# Designing an antibody Fv against a Paenibacillus Rho termination factor N-terminal domain-containing protein

The target was a Rho termination factor N-terminal domain-containing protein from Paenibacillus.

Target sequence: MPKVLKDFRDRHTRKIYRIDSDYDVTNEDYLKHLQNLGYVEVDLEDMTKEELLDYAKAKEIGGVNATMKKADILETIKAVP

Starting Fv, numbered sequentially along each chain: VH: QVQLQQSGAELVKPGASVKLSCKASGYTFTDYDMYWVKQRPGQGLEWIGEIYPKDGETNFNEKFKSKATLTVDKSSSTAYMQLSSLTSEDSAVYYCTRPLIPQYWGQGTLVTVSA VL: DIQMTQSPASLSVSVGETVTITCRASENVGLTGAWYQQKQGKSPQLLVYAAFFLADGVPSRFSGSGSGTQYSLKINSLQSEDFGSYYCQHYSLESTTFGGGTKLEIK

The two are predicted to dock like this:
């Protein structure tokens, strides 16, 4: 479960989440909203293939491209120390 | 298919009020925030505020707190913005937008404040 | 509140060139930066969110970078359809702020 990075109240459930607690995902679009705002962490497994390619470009990680399967891109990214 | 359809252009006099609408379709209106954005001719974007349709909770740019009132009608999936005490500074295109991912924008409503 | 200082205000370049537009936040905003493109007479369109990720349908010649207080949008090998205005944005659950914009014009 993704980690909470800033205190907030979930608009759907009204539950209050504290920094470092686990977020209970109930709506994927709302999860992306919270991640884009920096309230919930972005896990590599949660990224789309296109997002993983963007992440690799930003981190200067080579050996990935759009013809690869997501799983292989993810494995390559995770292999970097 | 998601659409945000905004009301037509307004020509209004200084001191008057105007109410703009933004009708949403193609998604669950009450599950997503709605933002309003101002753009004066030839100028940049200014965030006015947001409303969460499920409970009507709003947040505003401090600059617009006394200028704009945000409401929704859940039964018609329509967001509204009322602008009060209009001056020439309020002449602009006003957009509604469902923020973030996936993001959708209305086509904009031109408001012209003219004596 | 957070201010976003965008530079340059305008840029005159040729098709095929590479450009970089920058935005500085008045305080550390982490990865909450976004970039928008706006063509004359059209609604803005999201290009980049969370500093790095391309929105659906955005060509790979666009890329975002940065974190904290400094963000950049890079456009490699400019195309004729890339001319227009560009805006950075910081956003939170409580508020959002746009940068002042960059007008990208053909030389």
């Amino acid at each position: 479960m993704p980690k909470v990075l800033k205190d907030f109240r979930d608009r759907h459930t009204r539950k209050i989440y504290r920094i470092d607690s686990d977020y209970d995902v109930t709506n994927e679009d709302y999860l992306k909203h919270l991640q884009n705002l920096g309230y919930v962490e972005v896990d590599l497994e949660d990224m789309t293939k296109e997002e993983l390619l963007d992440y690799a470009k930003a981190k200067e990680i080579g050996g990935v491209n759009a013809t690869m399967k997501k799983a292989d891109i993810l494995e390559t990214i995770k292999a970097v120390p | 298919q998601v659409q945000l359809q905004q009301s037509g252009a307004e020509l209004v006099k200084p001191g008057a009020s105007v109410k703009l609408s933004c009708k949403a379709s193609g998604y669950t209106f009450t599950d997503y925030d709605m933002y309003w954005v101002k753009q004066r001719p030839g100028q940049g974007l200014e965030w006015i505020g947001e409303i969460y349709p499920k409970d009507g909770e709003t947040n505003f740019n401090e600059k617009f707190k006394s200028k704009a009132t945000l409401t929704v009608d859940k039964s018609s999936s329509t967001a509204y913005m009322q602008l009060s005490s209009l001056t020439s500074e309020d002449s602009a295109v006003y957009y509604c937008t469902r923020p973030l991912i996936p993001q959708y924008w209305g086509q904009g409503t031109l408001v012209t404040v003219s004596a | 509140d957070i201010q976003m200082t965008q530079s340059p205000a305008s840029l005159s370049v040729s098709v095929g060139e590479t450009v970089t537009i920058t935005c500085r936040a008045s305080e550390n905003v982490g990865l909450t930066g976004a970039w928008y493109q706006q063509k004359q007479g059209k609604s803005p369109q999201l290009l980049v969110y969370a500093a790095f990720f391309l929105a659906d349908g955005v060509p790979s010649r666009f890329s975002g970078s940065g974190s904290g207080t400094q963000y950049s949008l890079k456009i490699n090998s400019l195309q004729s359809e890339d001319f227009g205005s560009y805006y950075c944005q910081h956003y939170s659950l409580e508020s959002t702020t746009f940068g002042g914009g960059t007008k990208l014009e053909i030389k």

All structures and effects on binding described here were computed, and none has been tested by experiment.

## CDR-L2 and the adjoining framework

The first step was light L54→I, in CDR-L2. The starting design, which served as the template, had no reliable pose from which to read contacts. Predicted affinity was essentially unchanged, and the swap was not kept. Isoleucine lay against the target's D54 and hydrogen-bonded to it through the backbone, a bond that requires no particular side chain.

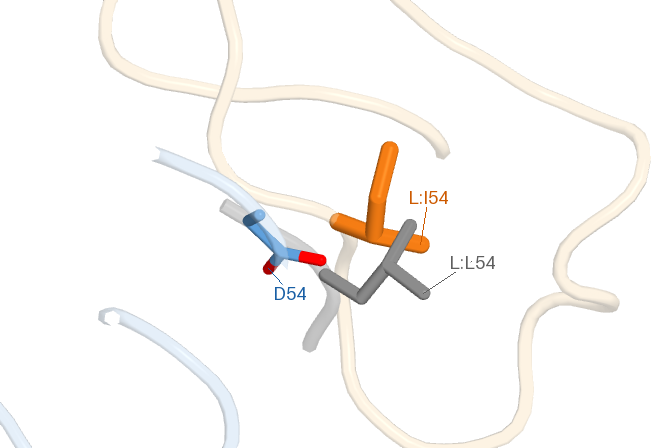
Light L54→I beside target D54, with the old side chain in gray, the new one in orange and target residues in blue. Throughout, dashed lines are the polar contacts of just the one model drawn; only those that persist from model to model count as bonds in the text.

Light F53→G removed the neighboring aromatic ring, whose contacts were likewise undefined. The variant scored below the template and also lacked a dependable pose. Glycine may have cost useful nonpolar surface or loosened the loop.

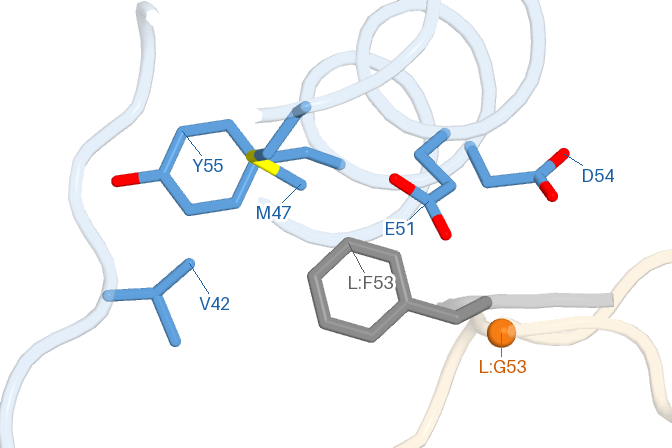
Light F53→G with target V42, M47, E51, D54 and Y55.

Light Y49→R put a positive charge in the framework just before this loop, again with no known contacts to compare. It scored level with the template and was set aside. Arginine formed a salt bridge with the target's E51 and both touched and hydrogen-bonded to N36, but it also approached the target's K32. Repulsion from that lysine may have canceled the benefit.

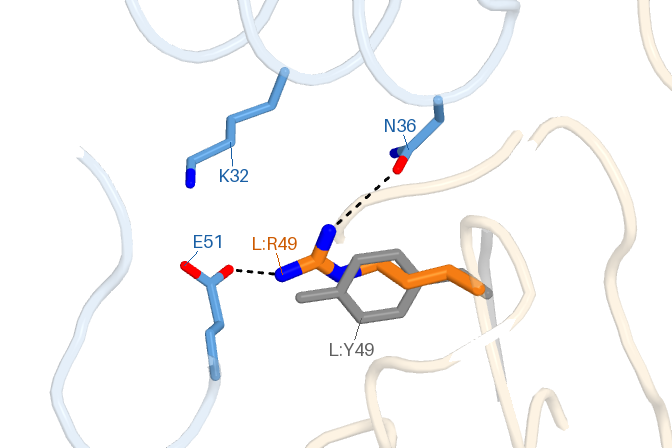
Light Y49→R with target K32, N36 and E51.

## Across the light-chain loops

Light T32→S removed a methyl group from a CDR-L1 residue with no established partners. Predicted affinity increased, and this design became the template. The complex now had a credible pose, with serine hydrogen-bonded to the target's K6 and the backbone of L37. The smaller side chain perhaps let the loop settle closer while retaining a hydroxyl.

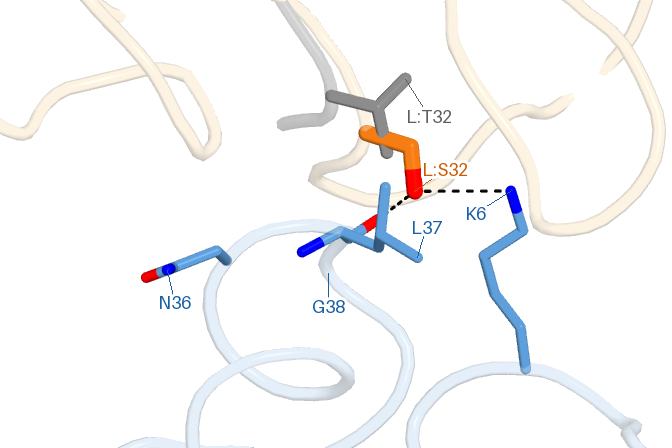
Light T32→S with target K6, N36, L37 and G38.

In this template, light F53 rested on the target's V42, M47 and E51. Light F53→I brought a large predicted loss, and the pose became uncertain. Although isoleucine is also hydrophobic, its short, branched shape probably could not cover the same surface as a flat ring.

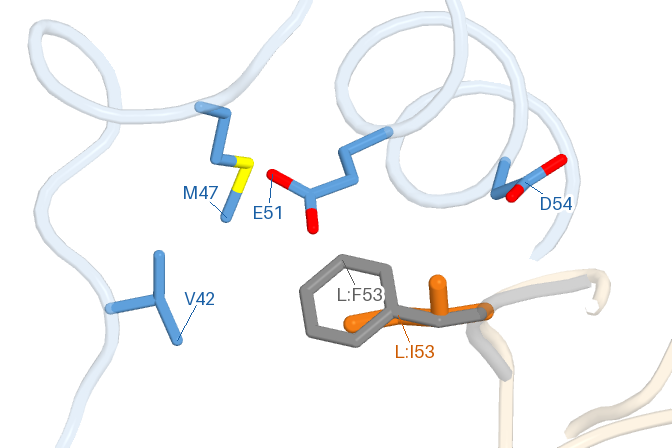
Light F53→I, overlaid on the template's pose, with target V42, M47, E51 and D54.

Light F53→R offered that patch a long, charged side chain. It too scored far below the template, with no convincing pose. Nearby acidic residues might have suited arginine, but the three swaps at this position together suggested that aromatic packing mattered more.

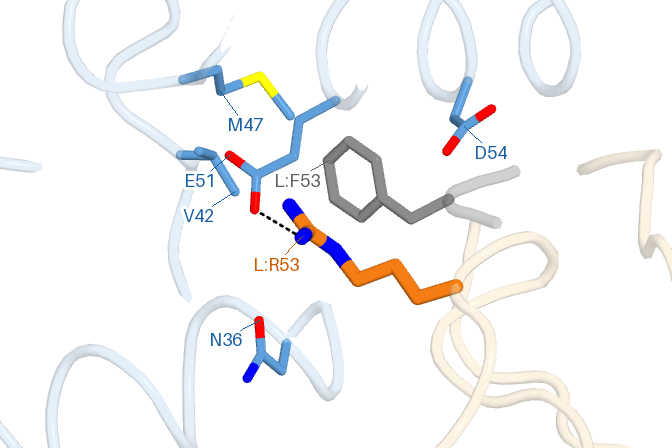
Light F53→R with target N36, V42, M47, E51 and D54.

Light L93→S changed a CDR-L3 leucine that nestled among the target's F8, L34, L37 and Y39, with a backbone hydrogen bond to Y39. The swap was predicted to weaken binding greatly. No reliable pose remained, probably because small, polar serine could not fill this hydrophobic cluster.

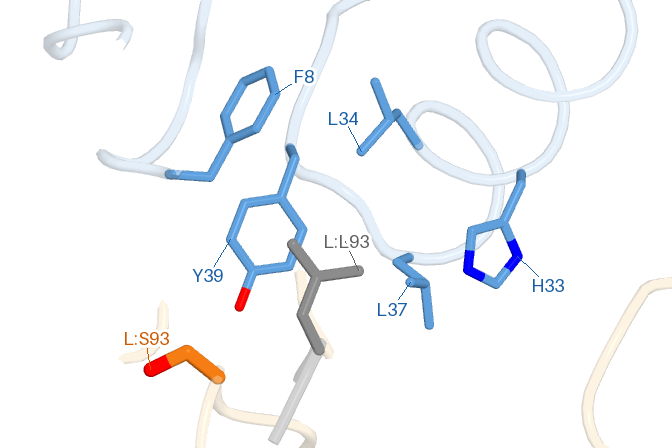
Light L93→S, overlaid on the template's pose, with target F8, H33, L34, L37 and Y39.

Next door, light S92→I enlarged a residue that touched the target's Y39. Predicted affinity decreased sharply, and the binder's placement became unclear. A bulky, branched side chain may have crowded the contact or distorted the loop carrying light L93.

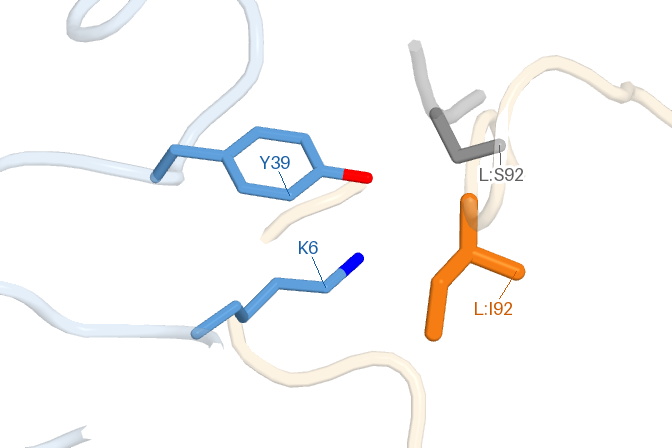
Light S92→I, overlaid on the template's pose, with target K6 and Y39.

## The heavy chain around the target's R11

Heavy Y52→D replaced a CDR-H2 tyrosine that lay against the target's R11. The result was a large predicted loss, without a trustworthy pose. Aspartate could in principle pair with arginine, but it apparently could not substitute for the broad face of a ring.

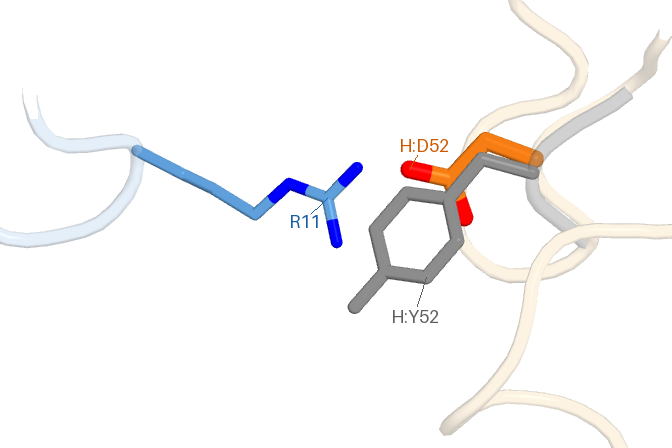
Heavy Y52→D, overlaid on the template's pose, with target R11.

Heavy Y52→F kept the ring that met R11 and removed only its hydroxyl. Predicted affinity held about steady, so the template stood. Phenylalanine touched the target's R11 and H12 in a shifted pose. Heavy Y32 gained contact with target D29, and heavy D33 with R11, while heavy I101 left target N36 and light S32 and Y91 lost hydrogen bonds. The hydroxyl seemed dispensable, although these exchanges complicated the comparison.

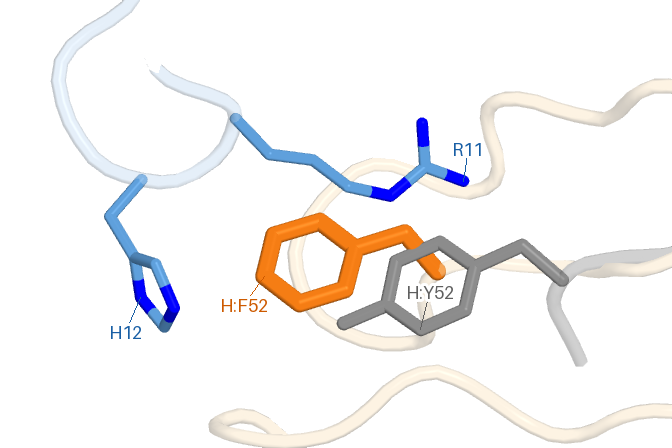
Heavy Y52→F with target R11 and H12.

Heavy Y52→M presented R11 with a flexible, nonpolar chain. It scored below the template and yielded no firm pose. Only the aromatic replacement had been tolerated here, consistent with a ring stacking against arginine's flat, charged end.

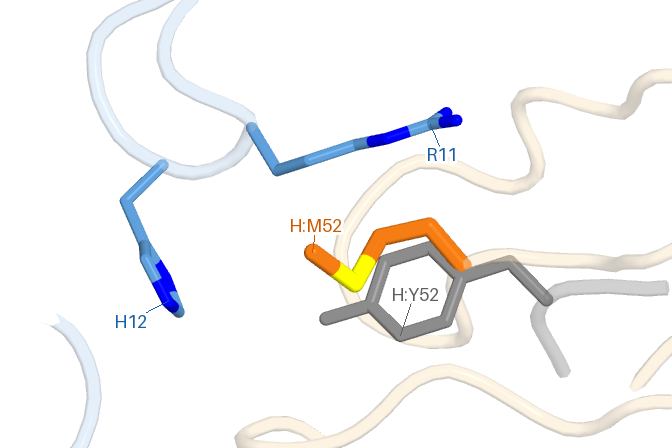
Heavy Y52→M with target R11 and H12.

Heavy D33→E lengthened a CDR-H1 residue that formed a salt bridge with the target's R11. There was no appreciable predicted change, and aspartate stayed. Glutamate preserved the bridge and added packing against R11. Elsewhere, heavy E50 also paired with R11 and heavy L100 reached target L37, while light Y91 lost its packing on N36. Either acid appeared able to supply the charge.

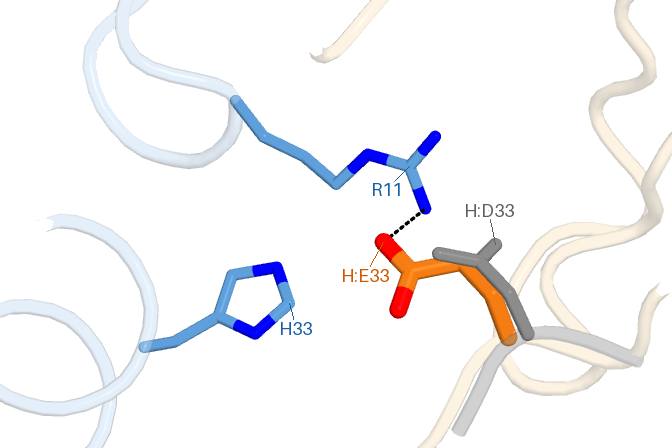
Heavy D33→E with target R11 and H33.

## CDR-H3 and the surrounding loops

Heavy L100→G stripped away a CDR-H3 side chain that leaned on the target's H33. The design scored far below the template, and its pose was no longer dependable. Lost packing and a more flexible loop could both have contributed.

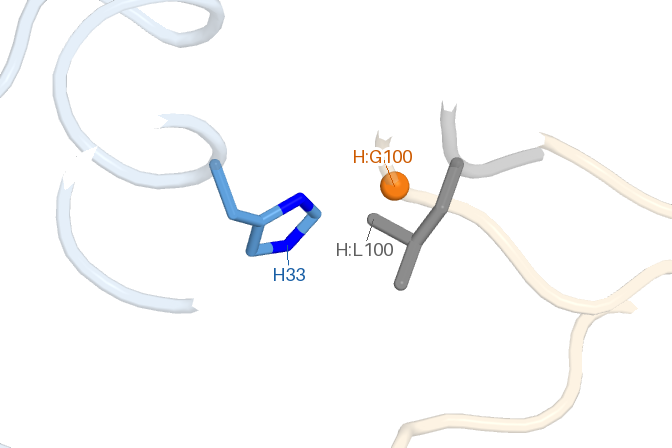
Heavy L100→G with target H33.

Light L54→S revisited the leucine that packed against the target's D54 and bonded to it through the backbone. Predicted affinity hardly moved, and the swap was not adopted. Serine gave up the packing but retained the hydrogen bond, while heavy L100 moved its contact from target H33 to L37. Together with the isoleucine result, this suggested that the side chain at light 54 mattered little.

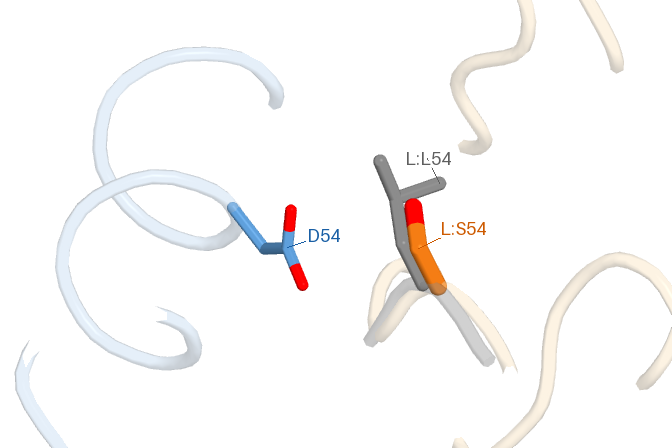
Light L54→S with target D54.

Heavy L100→Y put an aromatic ring in place of the leucine touching target H33. The swap was predicted to strengthen binding and was carried into the template. Tyrosine reached both Y30 and H33 on the target, and this wider coverage of the helix plausibly explained the gain. Heavy Y32 also gained packing and a hydrogen bond with target D29, and heavy E50 paired with R11. Meanwhile, heavy I101 left target N36, and light S32 lost its bond to K6.

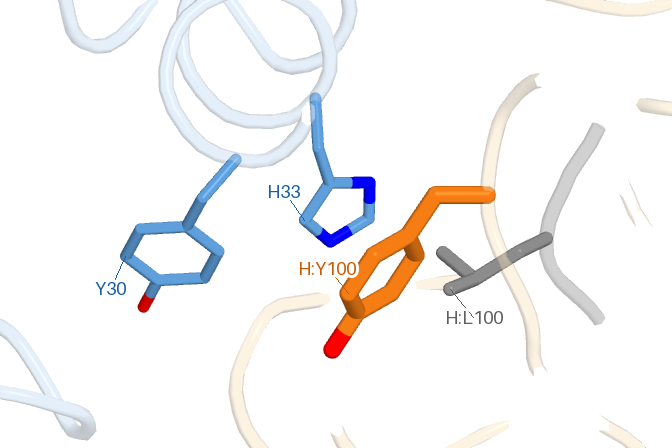
Heavy L100→Y with target Y30 and H33.

Light Y91→L trimmed a CDR-L3 residue that touched the target's H33 and L37. It produced a further predicted gain and became the template. Leucine kept only the L37 contact, and heavy E57 lost a salt bridge with target R14, so the contacts did not explain the improvement. One possibility was that leucine fitted more easily now that heavy Y100 also lay against H33.

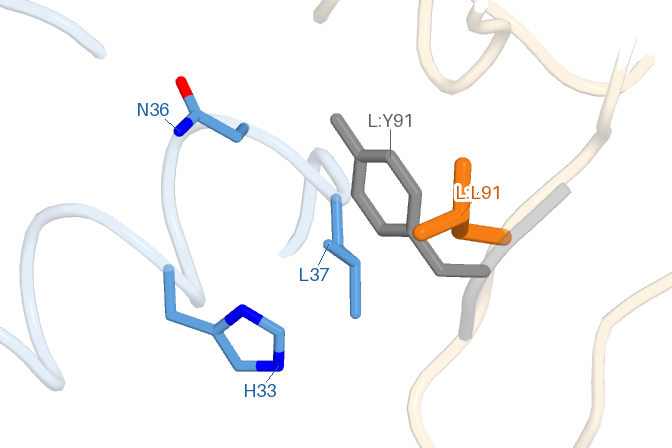
Light Y91→L with target H33, N36 and L37.

Light G30→Y added a ring at a CDR-L1 position with no persistent target contact. Predicted affinity decreased, and glycine was retained. Tyrosine found no lasting partner either, so any explanation was indirect; the loop may have needed glycine's backbone freedom.

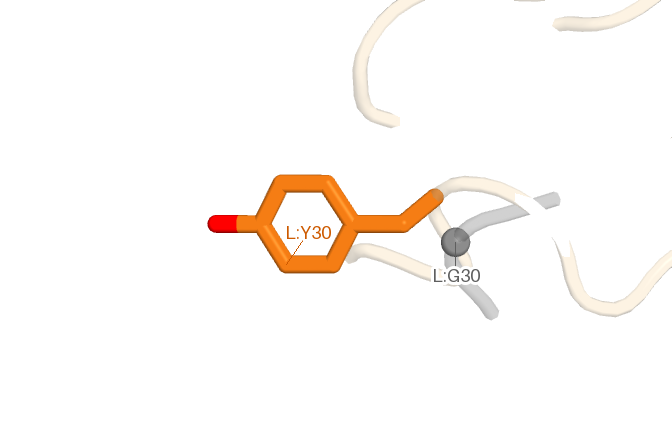
Light G30→Y, with no target residue near enough to be drawn.

Heavy D33→Y exchanged the acid paired with the target's R11 for an aromatic residue. This variant scored far below the template. Tyrosine still touched R11, but the salt bridge was gone. Since glutamate had been tolerated, the missing charge was a likely cause, perhaps compounded by bulk.

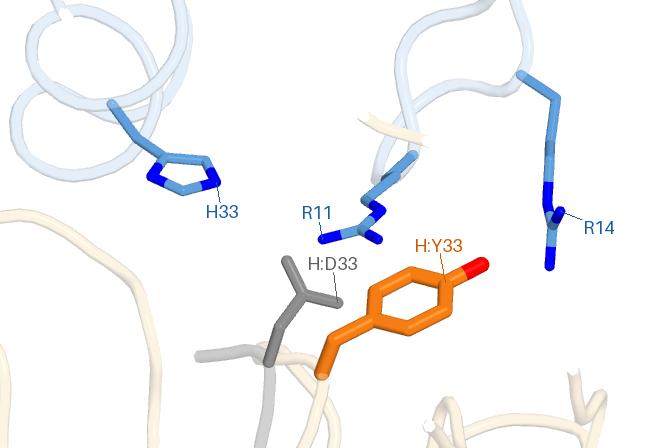
Heavy D33→Y with target R11, R14 and H33.

## What the target wanted from a binder

The best design combined light T32→S/heavy L100→Y/light Y91→L. It scored far above the starting Fv, although its modeled interface was only moderately certain.

Final Fv: VH: QVQLQQSGAELVKPGASVKLSCKASGYTFTDYDMYWVKQRPGQGLEWIGEIYPKDGETNFNEKFKSKATLTVDKSSSTAYMQLSSLTSEDSAVYYCTRPYIPQYWGQGTLVTVSA VL: DIQMTQSPASLSVSVGETVTITCRASENVGLSGAWYQQKQGKSPQLLVYAAFFLADGVPSRFSGSGSGTQYSLKINSLQSEDFGSYYCQHLSLESTTFGGGTKLEIK

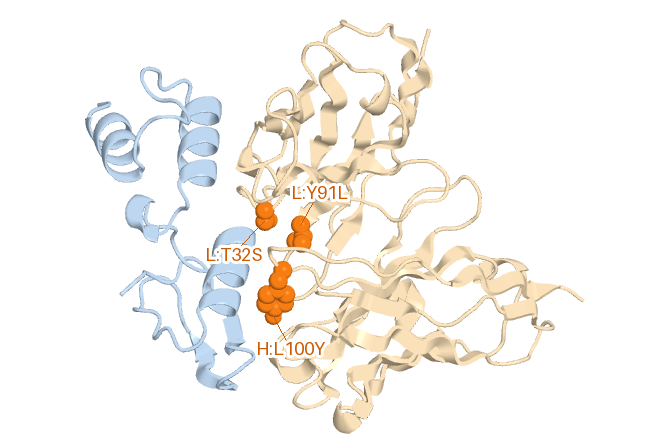
The final complex, with the target in pale blue, the binder in pale orange and side chains that differ from the start as orange spheres.

The predictions favored hydrophobic side chains matched in shape to the target's surface. Light L93 sat among target F8, L34, L37 and Y39, light F53 covered M47 and E51, and heavy Y100 spanned Y30 and H33. Beside target L37, smaller residues were preferred: serine over threonine at light 32 and leucine over tyrosine at light 91.

At the target's R11, the predictions favored an acid at heavy 33 and an aromatic ring at heavy 52. Heavy D55 and E57 added salt bridges to the basic patch of R9, R11 and R14, and light F52 rested on target Y55 and A58, though none of these three binder positions was varied. Light 54, which bonded through its backbone, tolerated both replacements tried.

The changes to avoid, on these predictions, were removing the rings at light 53 or heavy 52, shrinking light 93 or heavy 100, adding bulk at light 92 or light 30, and giving up the negative charge at heavy 33.